Student: The target is the bacterial competence protein ComK.

Target sequence: MSAQSRVILEDGSEITTPLRPYQLLQLSCRQYSSSIEERIFVAKRVAGIKGKVPVVIEPTSGLVFFPTMSPKRPECEWYAWSHVRDITSDPIESKGLVVTQNGHRIATNATSYVLRNQLKATGELVARFQQLNQSATLNS

Starting binder sequence: NFTPDDVKNIVDFLVESNDTDKEVEEVFKQYTSDQLERLIAYALLQAFAQSDTKSRKFLRLERLAEIAVKVLIQN

Predicted structure:
Amino acid sequence: MSAQSRVILEDGSEITTPLRPYQLLQLSCRQYSSSIEERIFVAKRVAGIKGKVPVVIEPTSGLVFFPTMSPKRPECEWYAWSHVRDITSDPIESKGLVVTQNGHRIATNATSYVLRNQLKATGELVARFQQLNQSATLNS
Amino acid sequence: NFTPDDVKNIVDFLVESNDTDKEVEEVFKQYTSDQLERLIAYALLQAFAQSDTKSRKFLRLERLAEIAVKVLIQN
Repeated sequence: MSAQSRVILEDGSEITTPLRPYQLLQLSCRQYSSSIEERIFVAKRVAGIKGKVPVVIEPTSGLVFFPTMSPKRPECEWYAWSHVRDITSDPIESKGLVVTQNGHRIATNATSYVLRNQLKATGELVARFQQLNQSATLNS
Repeated sequence: NFTPDDVKNIVDFLVESNDTDKEVEEVFKQYTSDQLERLIAYALLQAFAQSDTKSRKFLRLERLAEIAVKVLIQN
């Protein structure tokens, strides 16, 4: 069975799995009794996001991931929103680097402009989800 | 029959246990590939939820995911 993804954890360690990144997200959504398609539909409706749609699995635990490109593409990379401290770039190239909360630098397949837009869109989406959850909690 | 609660309970139990790597491996061998995939996804997801990467829980989740992947590849 060949490797299908490289999972980089916050401590900088790596786990190579035979699962594709999208499969890992699908299984994660299933754990919360939903489908990734439903999560994407809600994100589009709530925040008006049309492409590169972030997936909110559990916002209070910081379990929110954003893609570098269309999730349908096999080279799409996913990043945990809460673990991103900063976005930098190679001074010679516009290739974006994710700086994690622990200071690890991860080279991405997207530009710094794409990554910063994804961070902004994801943060707005998380805020909207938290407002909806707080309203549901108060009403119950 | 293999519910989200089953997935959670299995991983949480193994996190709290002092089972050795070999004992954990034997436990994972009892599951199908589909079940292992769900256990792997959950362990990784919970590791991403941890703020303290030096904690026993984080290190245990990481190790459980590694062992489960090892077992999955052998299937």

Tutor: Every structure and binding outcome here comes from scored predictions of the complex, not from measurement.

Student: What does the binder mutation E66M, in helix 4, do?

Tutor: Its predicted effect is strongly negative. Glutamate rests against target I15, but the methionine mutant cannot be placed reliably on ComK. A nonpolar side chain might seem suited to an isoleucine neighbour, so that contact doesn't explain the loss.

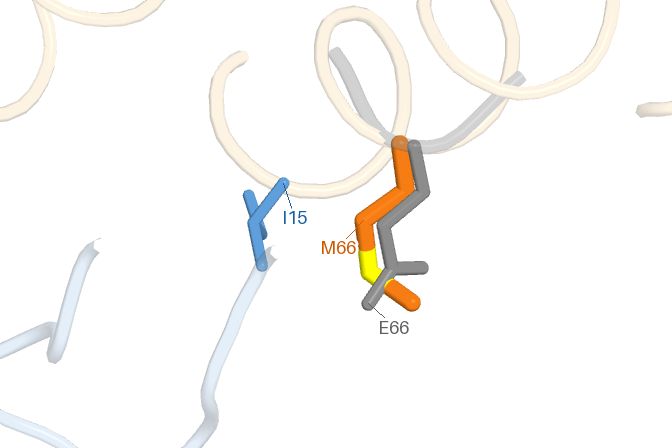
E66M beside target I15, with the old side chain in gray, the new one in orange and target residues in blue. Dashes in these pictures mark polar contacts in a single prediction; the text goes by what most predictions agree on, which may be fewer bonds.

Student: What about R38K, in helix 3?

Tutor: It is far inferior by the score. The arginine lies against target R30 despite their shared positive charge, and with lysine no dependable complex emerges. Since the charge is preserved, arginine's reach or flat end may be what matters.

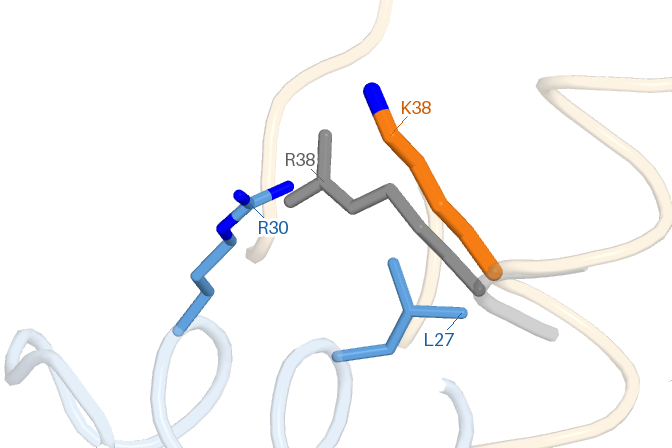
R38K with target L27 and R30.

Student: And I10V+R38F?

Tutor: The predicted effect is negative. Position 10, in helix 1, makes no consistent target contact with either side chain. F38 keeps touching target R30, adds target L27 and removes the charge repulsion, so the contacts don't account for the decline. Either mutation could be responsible.

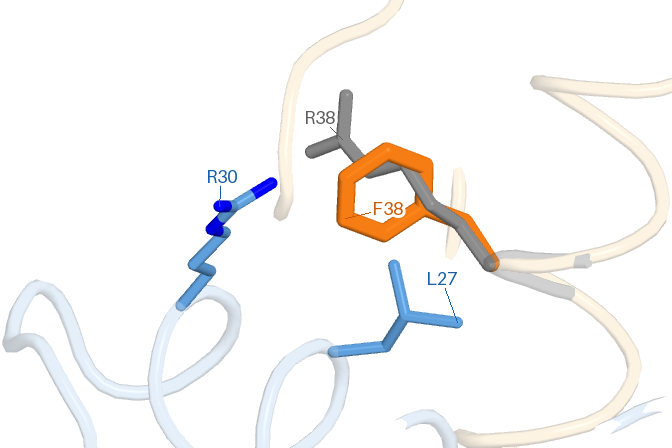
R38F with target L27 and R30.

Student: How does L45R+E62A fare?

Tutor: This mutant is much inferior by the score, and its position on ComK is uncertain. Originally, L45 in helix 3 nestles among target S28, I57, L63 and F65, while E62 in helix 4 touches target L9 and hydrogen-bonds to S13. Burying a charge in the leucine's largely nonpolar pocket is a plausible cause, though the mutations aren't separated.

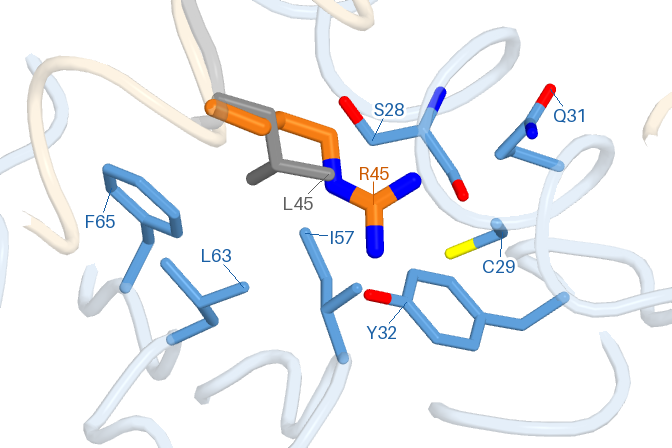
L45R laid onto the earlier design's pose, among target residues including S28, I57, L63 and F65.

Student: What happens with K8F, in helix 1?

Tutor: There is a large negative predicted effect. The lysine only grazes target Q31, yet phenylalanine leaves the binder without a convincing placement. So slight a contact offers little explanation.

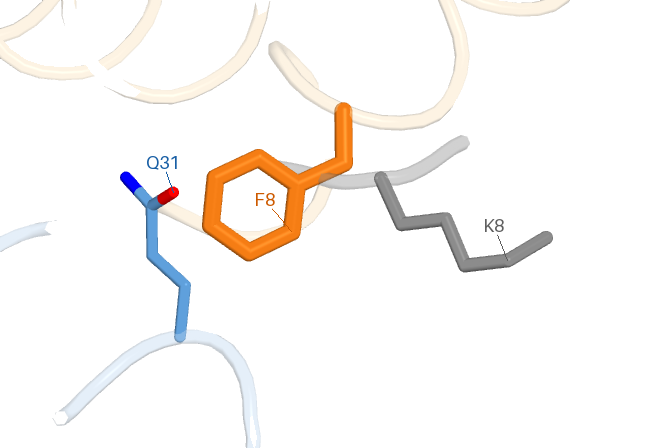
K8F near target Q31.

Student: What about F48E+A49S, both in helix 3?

Tutor: By the score it is far inferior, with no trustworthy bound arrangement. F48 sits against target V7, L9, F65 and H83, with a backbone hydrogen bond to H83, and A49 touches target L63. Charged and polar replacements probably suit this greasy patch poorly, although their separate shares are unknown.

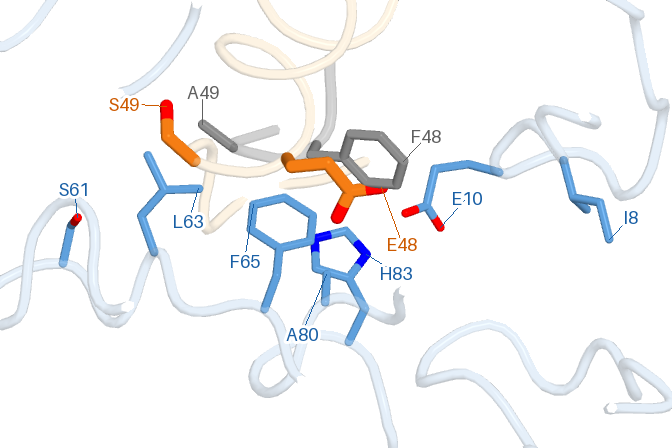
F48E+A49S amid target residues including L63, F65, A80 and H83.

Student: And L44F, in the same helix?

Tutor: The predicted effect is about neutral. Phenylalanine keeps the leucine's contacts with target V7 and L24 and also reaches I15. There seems to be room for a larger hydrophobic group, but no evident benefit, so leucine stays.

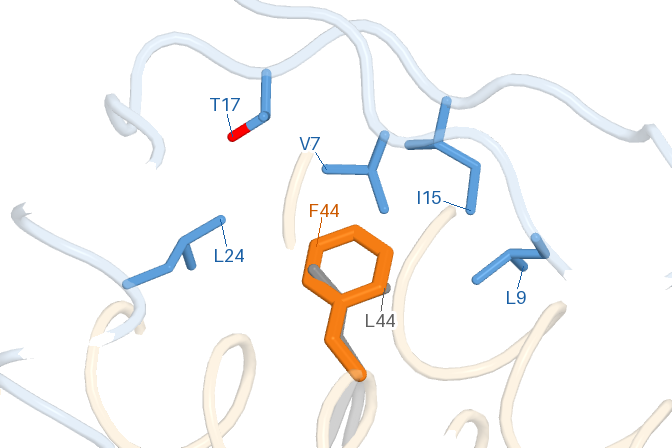
L44F with nearby target residues including V7, I15 and L24.

Student: What does L45I+F48M do?

Tutor: It is inferior by the score. Position 45 loses target I57, position 48 loses target V7, and binder A49 no longer meets target L63, though the backbone hydrogen bond to target H83 survives. Both replacements are hydrophobic, which suggests that shape matters here too, but neither can be singled out.

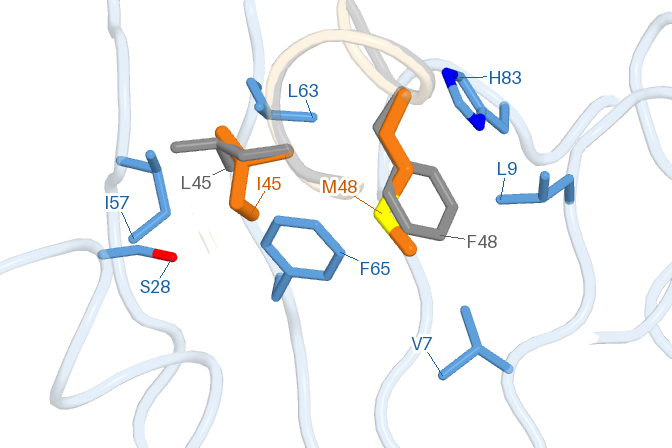
L45I+F48M among target V7, L9, S28, I57, L63, F65 and H83.

Student: How about F58Y, in helix 4?

Tutor: The score is essentially unchanged. Phenylalanine touches target L9 and D11, whereas tyrosine stays against D11 and hydrogen-bonds to it but gives up L9. The gain and loss may cancel. The starting sequence remains the working design.

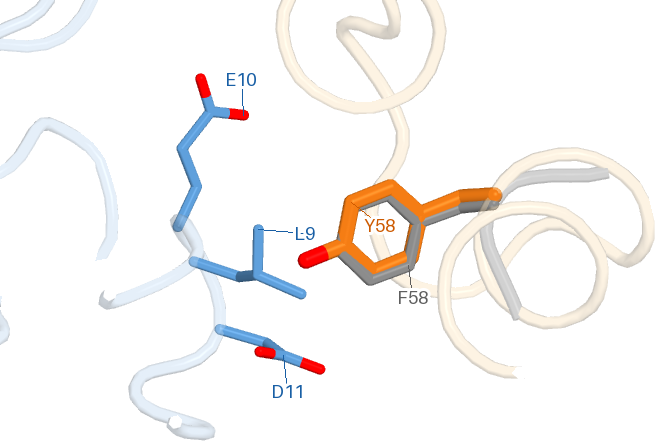
F58Y with target L9, E10 and D11.

Student: What does E66Q do?

Tutor: Its predicted effect is positive, and it enters the working design. Glutamine lies against target I15 just as glutamate does, so the contacts show no cause. Shedding a negative charge while keeping a similar polar shape might help, since this helix also carries E62 close to the target's acidic D11. Methionine is uncharged too, however, so charge removal alone isn't enough.

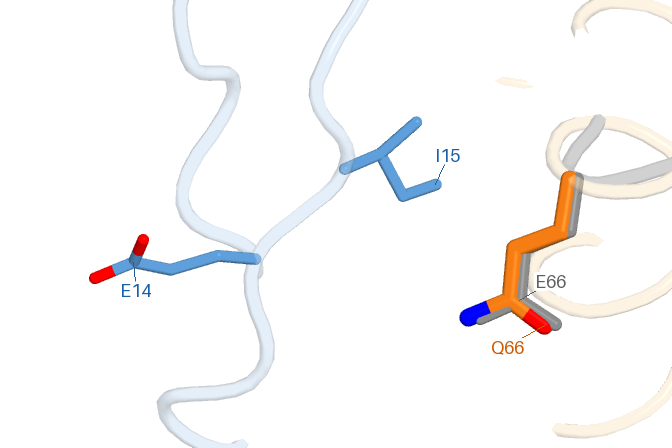
E66Q beside target E14 and I15.

Student: On that background, what about F48Y?

Tutor: The predicted effect is sharply negative. In the working design, F48 is surrounded by target V7, L9, F65, A80 and H83, while the tyrosine mutant has no reliable placement. The only addition is a hydroxyl, so the pocket probably lacks either the space or a hydrogen-bonding partner for it.

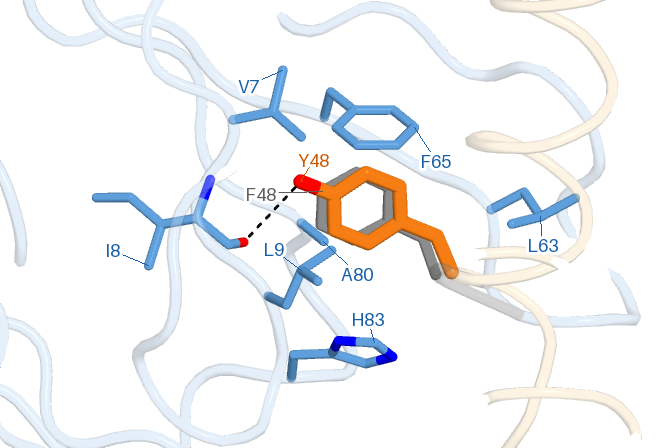
F48Y among target residues including V7, L9, F65, A80 and H83.

Student: And E62K?

Tutor: That mutant is superior by the score and becomes the working design. Glutamate hydrogen-bonds to target S13 but puts a negative charge near target D11. Lysine keeps the contact with target L9 and forms a salt bridge to D11. Turning repulsion into attraction likely outweighs losing both the S13 hydrogen bond and one between binder T53 and target N102.

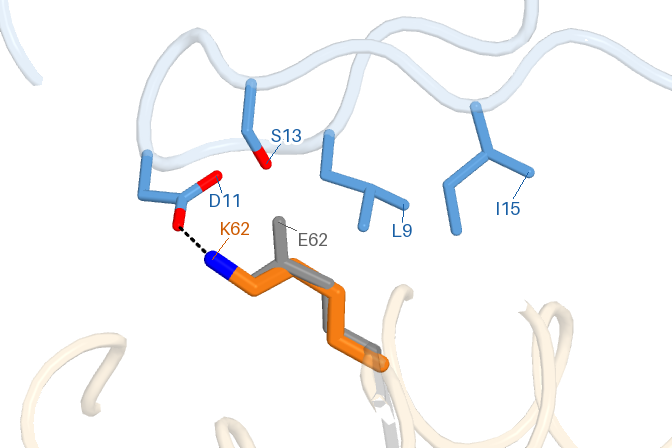
E62K with target L9, D11, S13 and I15.

Student: What comes of I40L+V69P?

Tutor: The predicted effect is positive, and both mutations are carried forward. In helix 3, I40 rests on target L19, whereas L40 only brushes target T17 and L19. In helix 4, proline keeps the valine's contact with target T17 and adds target P18, which binder I73 stops touching. Proline usually disturbs a helix, but near the chain's end it may adjust the fit to this target loop. Neither mutation can be credited alone.

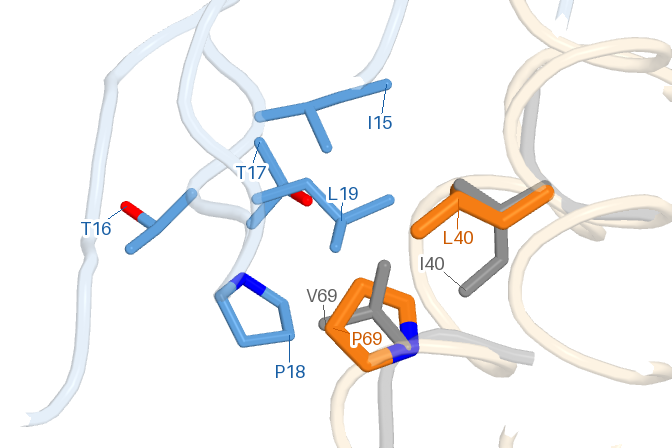
I40L+V69P along target I15, T16, T17, P18 and L19.

Student: What if Q66E now restores the glutamate?

Tutor: It comes out roughly level by the score, so Q66 stays. Either residue touches target I15, and the mutant gains a salt bridge elsewhere, between binder D34 and target R30. Glutamine's earlier advantage seems to depend on context. Perhaps a negative charge here costs less once nearby position 62 is lysine, or the new bridge compensates.

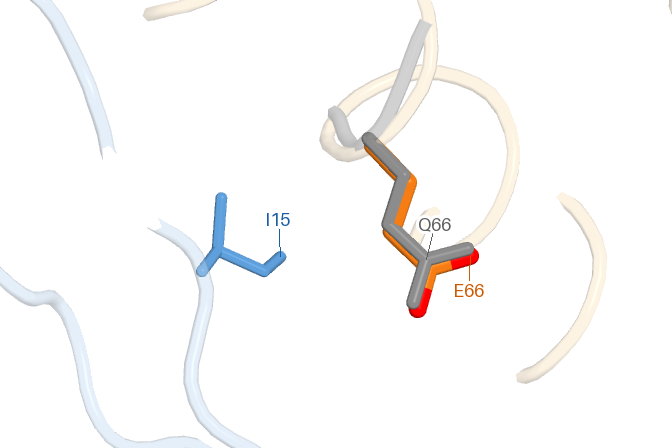
Q66E beside target I15.

Student: How does A41L, in helix 3, fare?

Tutor: It is far inferior by the score. Alanine touches target L27, and leucine extends to L24 and S28 as well. Binder L40 settles against target T17, and binder Q46 gains a hydrogen bond to target Y32. However, binder R38 leaves target R30, and binder L44 loses target L24. The extra bulk probably displaces its neighbours, so new contacts need not mean a better fit.

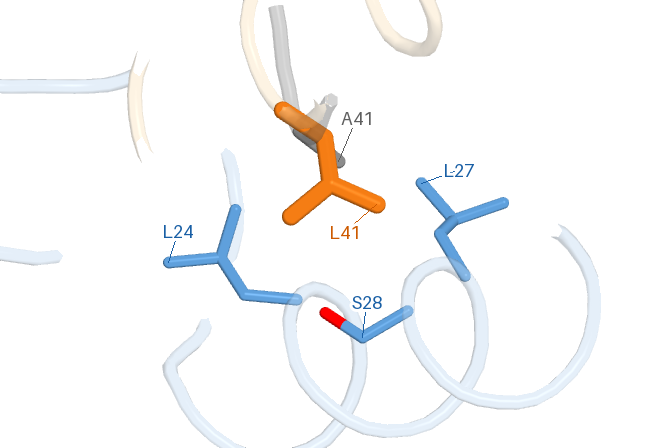
A41L with target L24, L27 and S28.

Student: And E37D+A47R, also in helix 3?

Tutor: The predicted effect is heavily negative, and the complex can't be modelled with confidence. In the working design, E37 leans on target L19 and A47 just skims target L9. Aspartate may be too short, or arginine too bulky and charged beside that leucine, but the pair leaves this open.

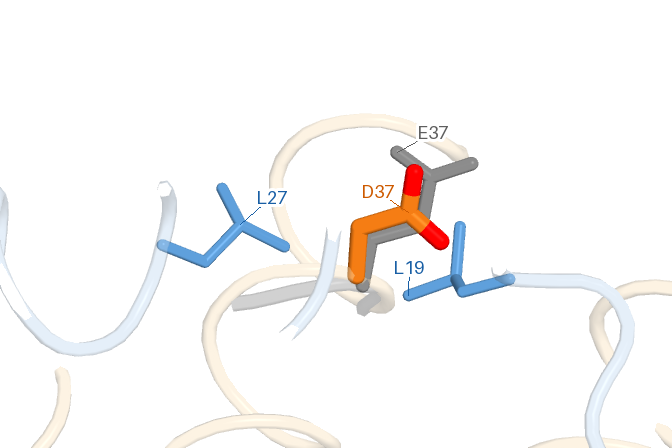
E37D laid onto the earlier design's pose, with target L19 and L27.

Student: Which design is best overall?

Tutor: The one carrying I40L+E62K+E66Q+V69P. It is far superior to the start by the score, and its interface is predicted with confidence.

Final sequence: NFTPDDVKNIVDFLVESNDTDKEVEEVFKQYTSDQLERLLAYALLQAFAQSDTKSRKFLRLKRLAQIAPKVLIQN

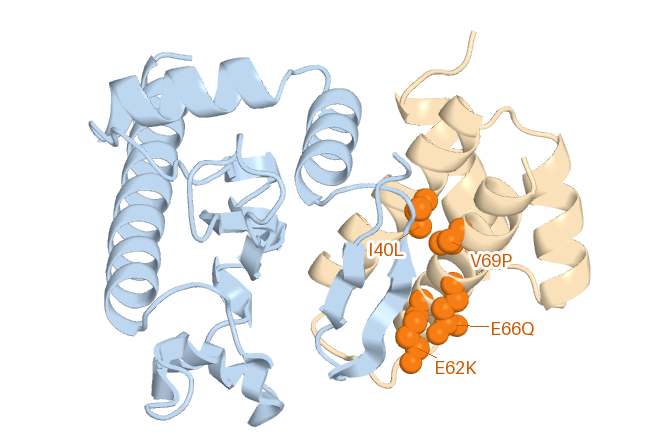
The whole final complex, with ComK in pale blue, the binder in pale orange and the side chains that differ from the start as orange spheres.

Student: So what does ComK want from a binder?

Tutor: The predictions favor a closely fitted hydrophobic face on helix 3. That means leucine at 45 against target I57, L63 and F65, phenylalanine at 48 among target V7, L9, F65, A80 and H83, and a small alanine at 41 against target L27. Position 44 accepts leucine or phenylalanine. Binder R38 and K8 are worth keeping, although their contacts don't show why.

On helix 4, they favor a positive charge at 62, facing target D11, and a polar residue at 66, where glutamine and glutamate are about equal in the final background. Position 58 takes phenylalanine or tyrosine. Proline at 69, beside target T17 and P18, is favored in combination with L40.

They argue against bulk at 41, methionine at 66, the E37D+A47R pair, and charged, polar or reshaped side chains in the pockets around binder positions 45 and 48.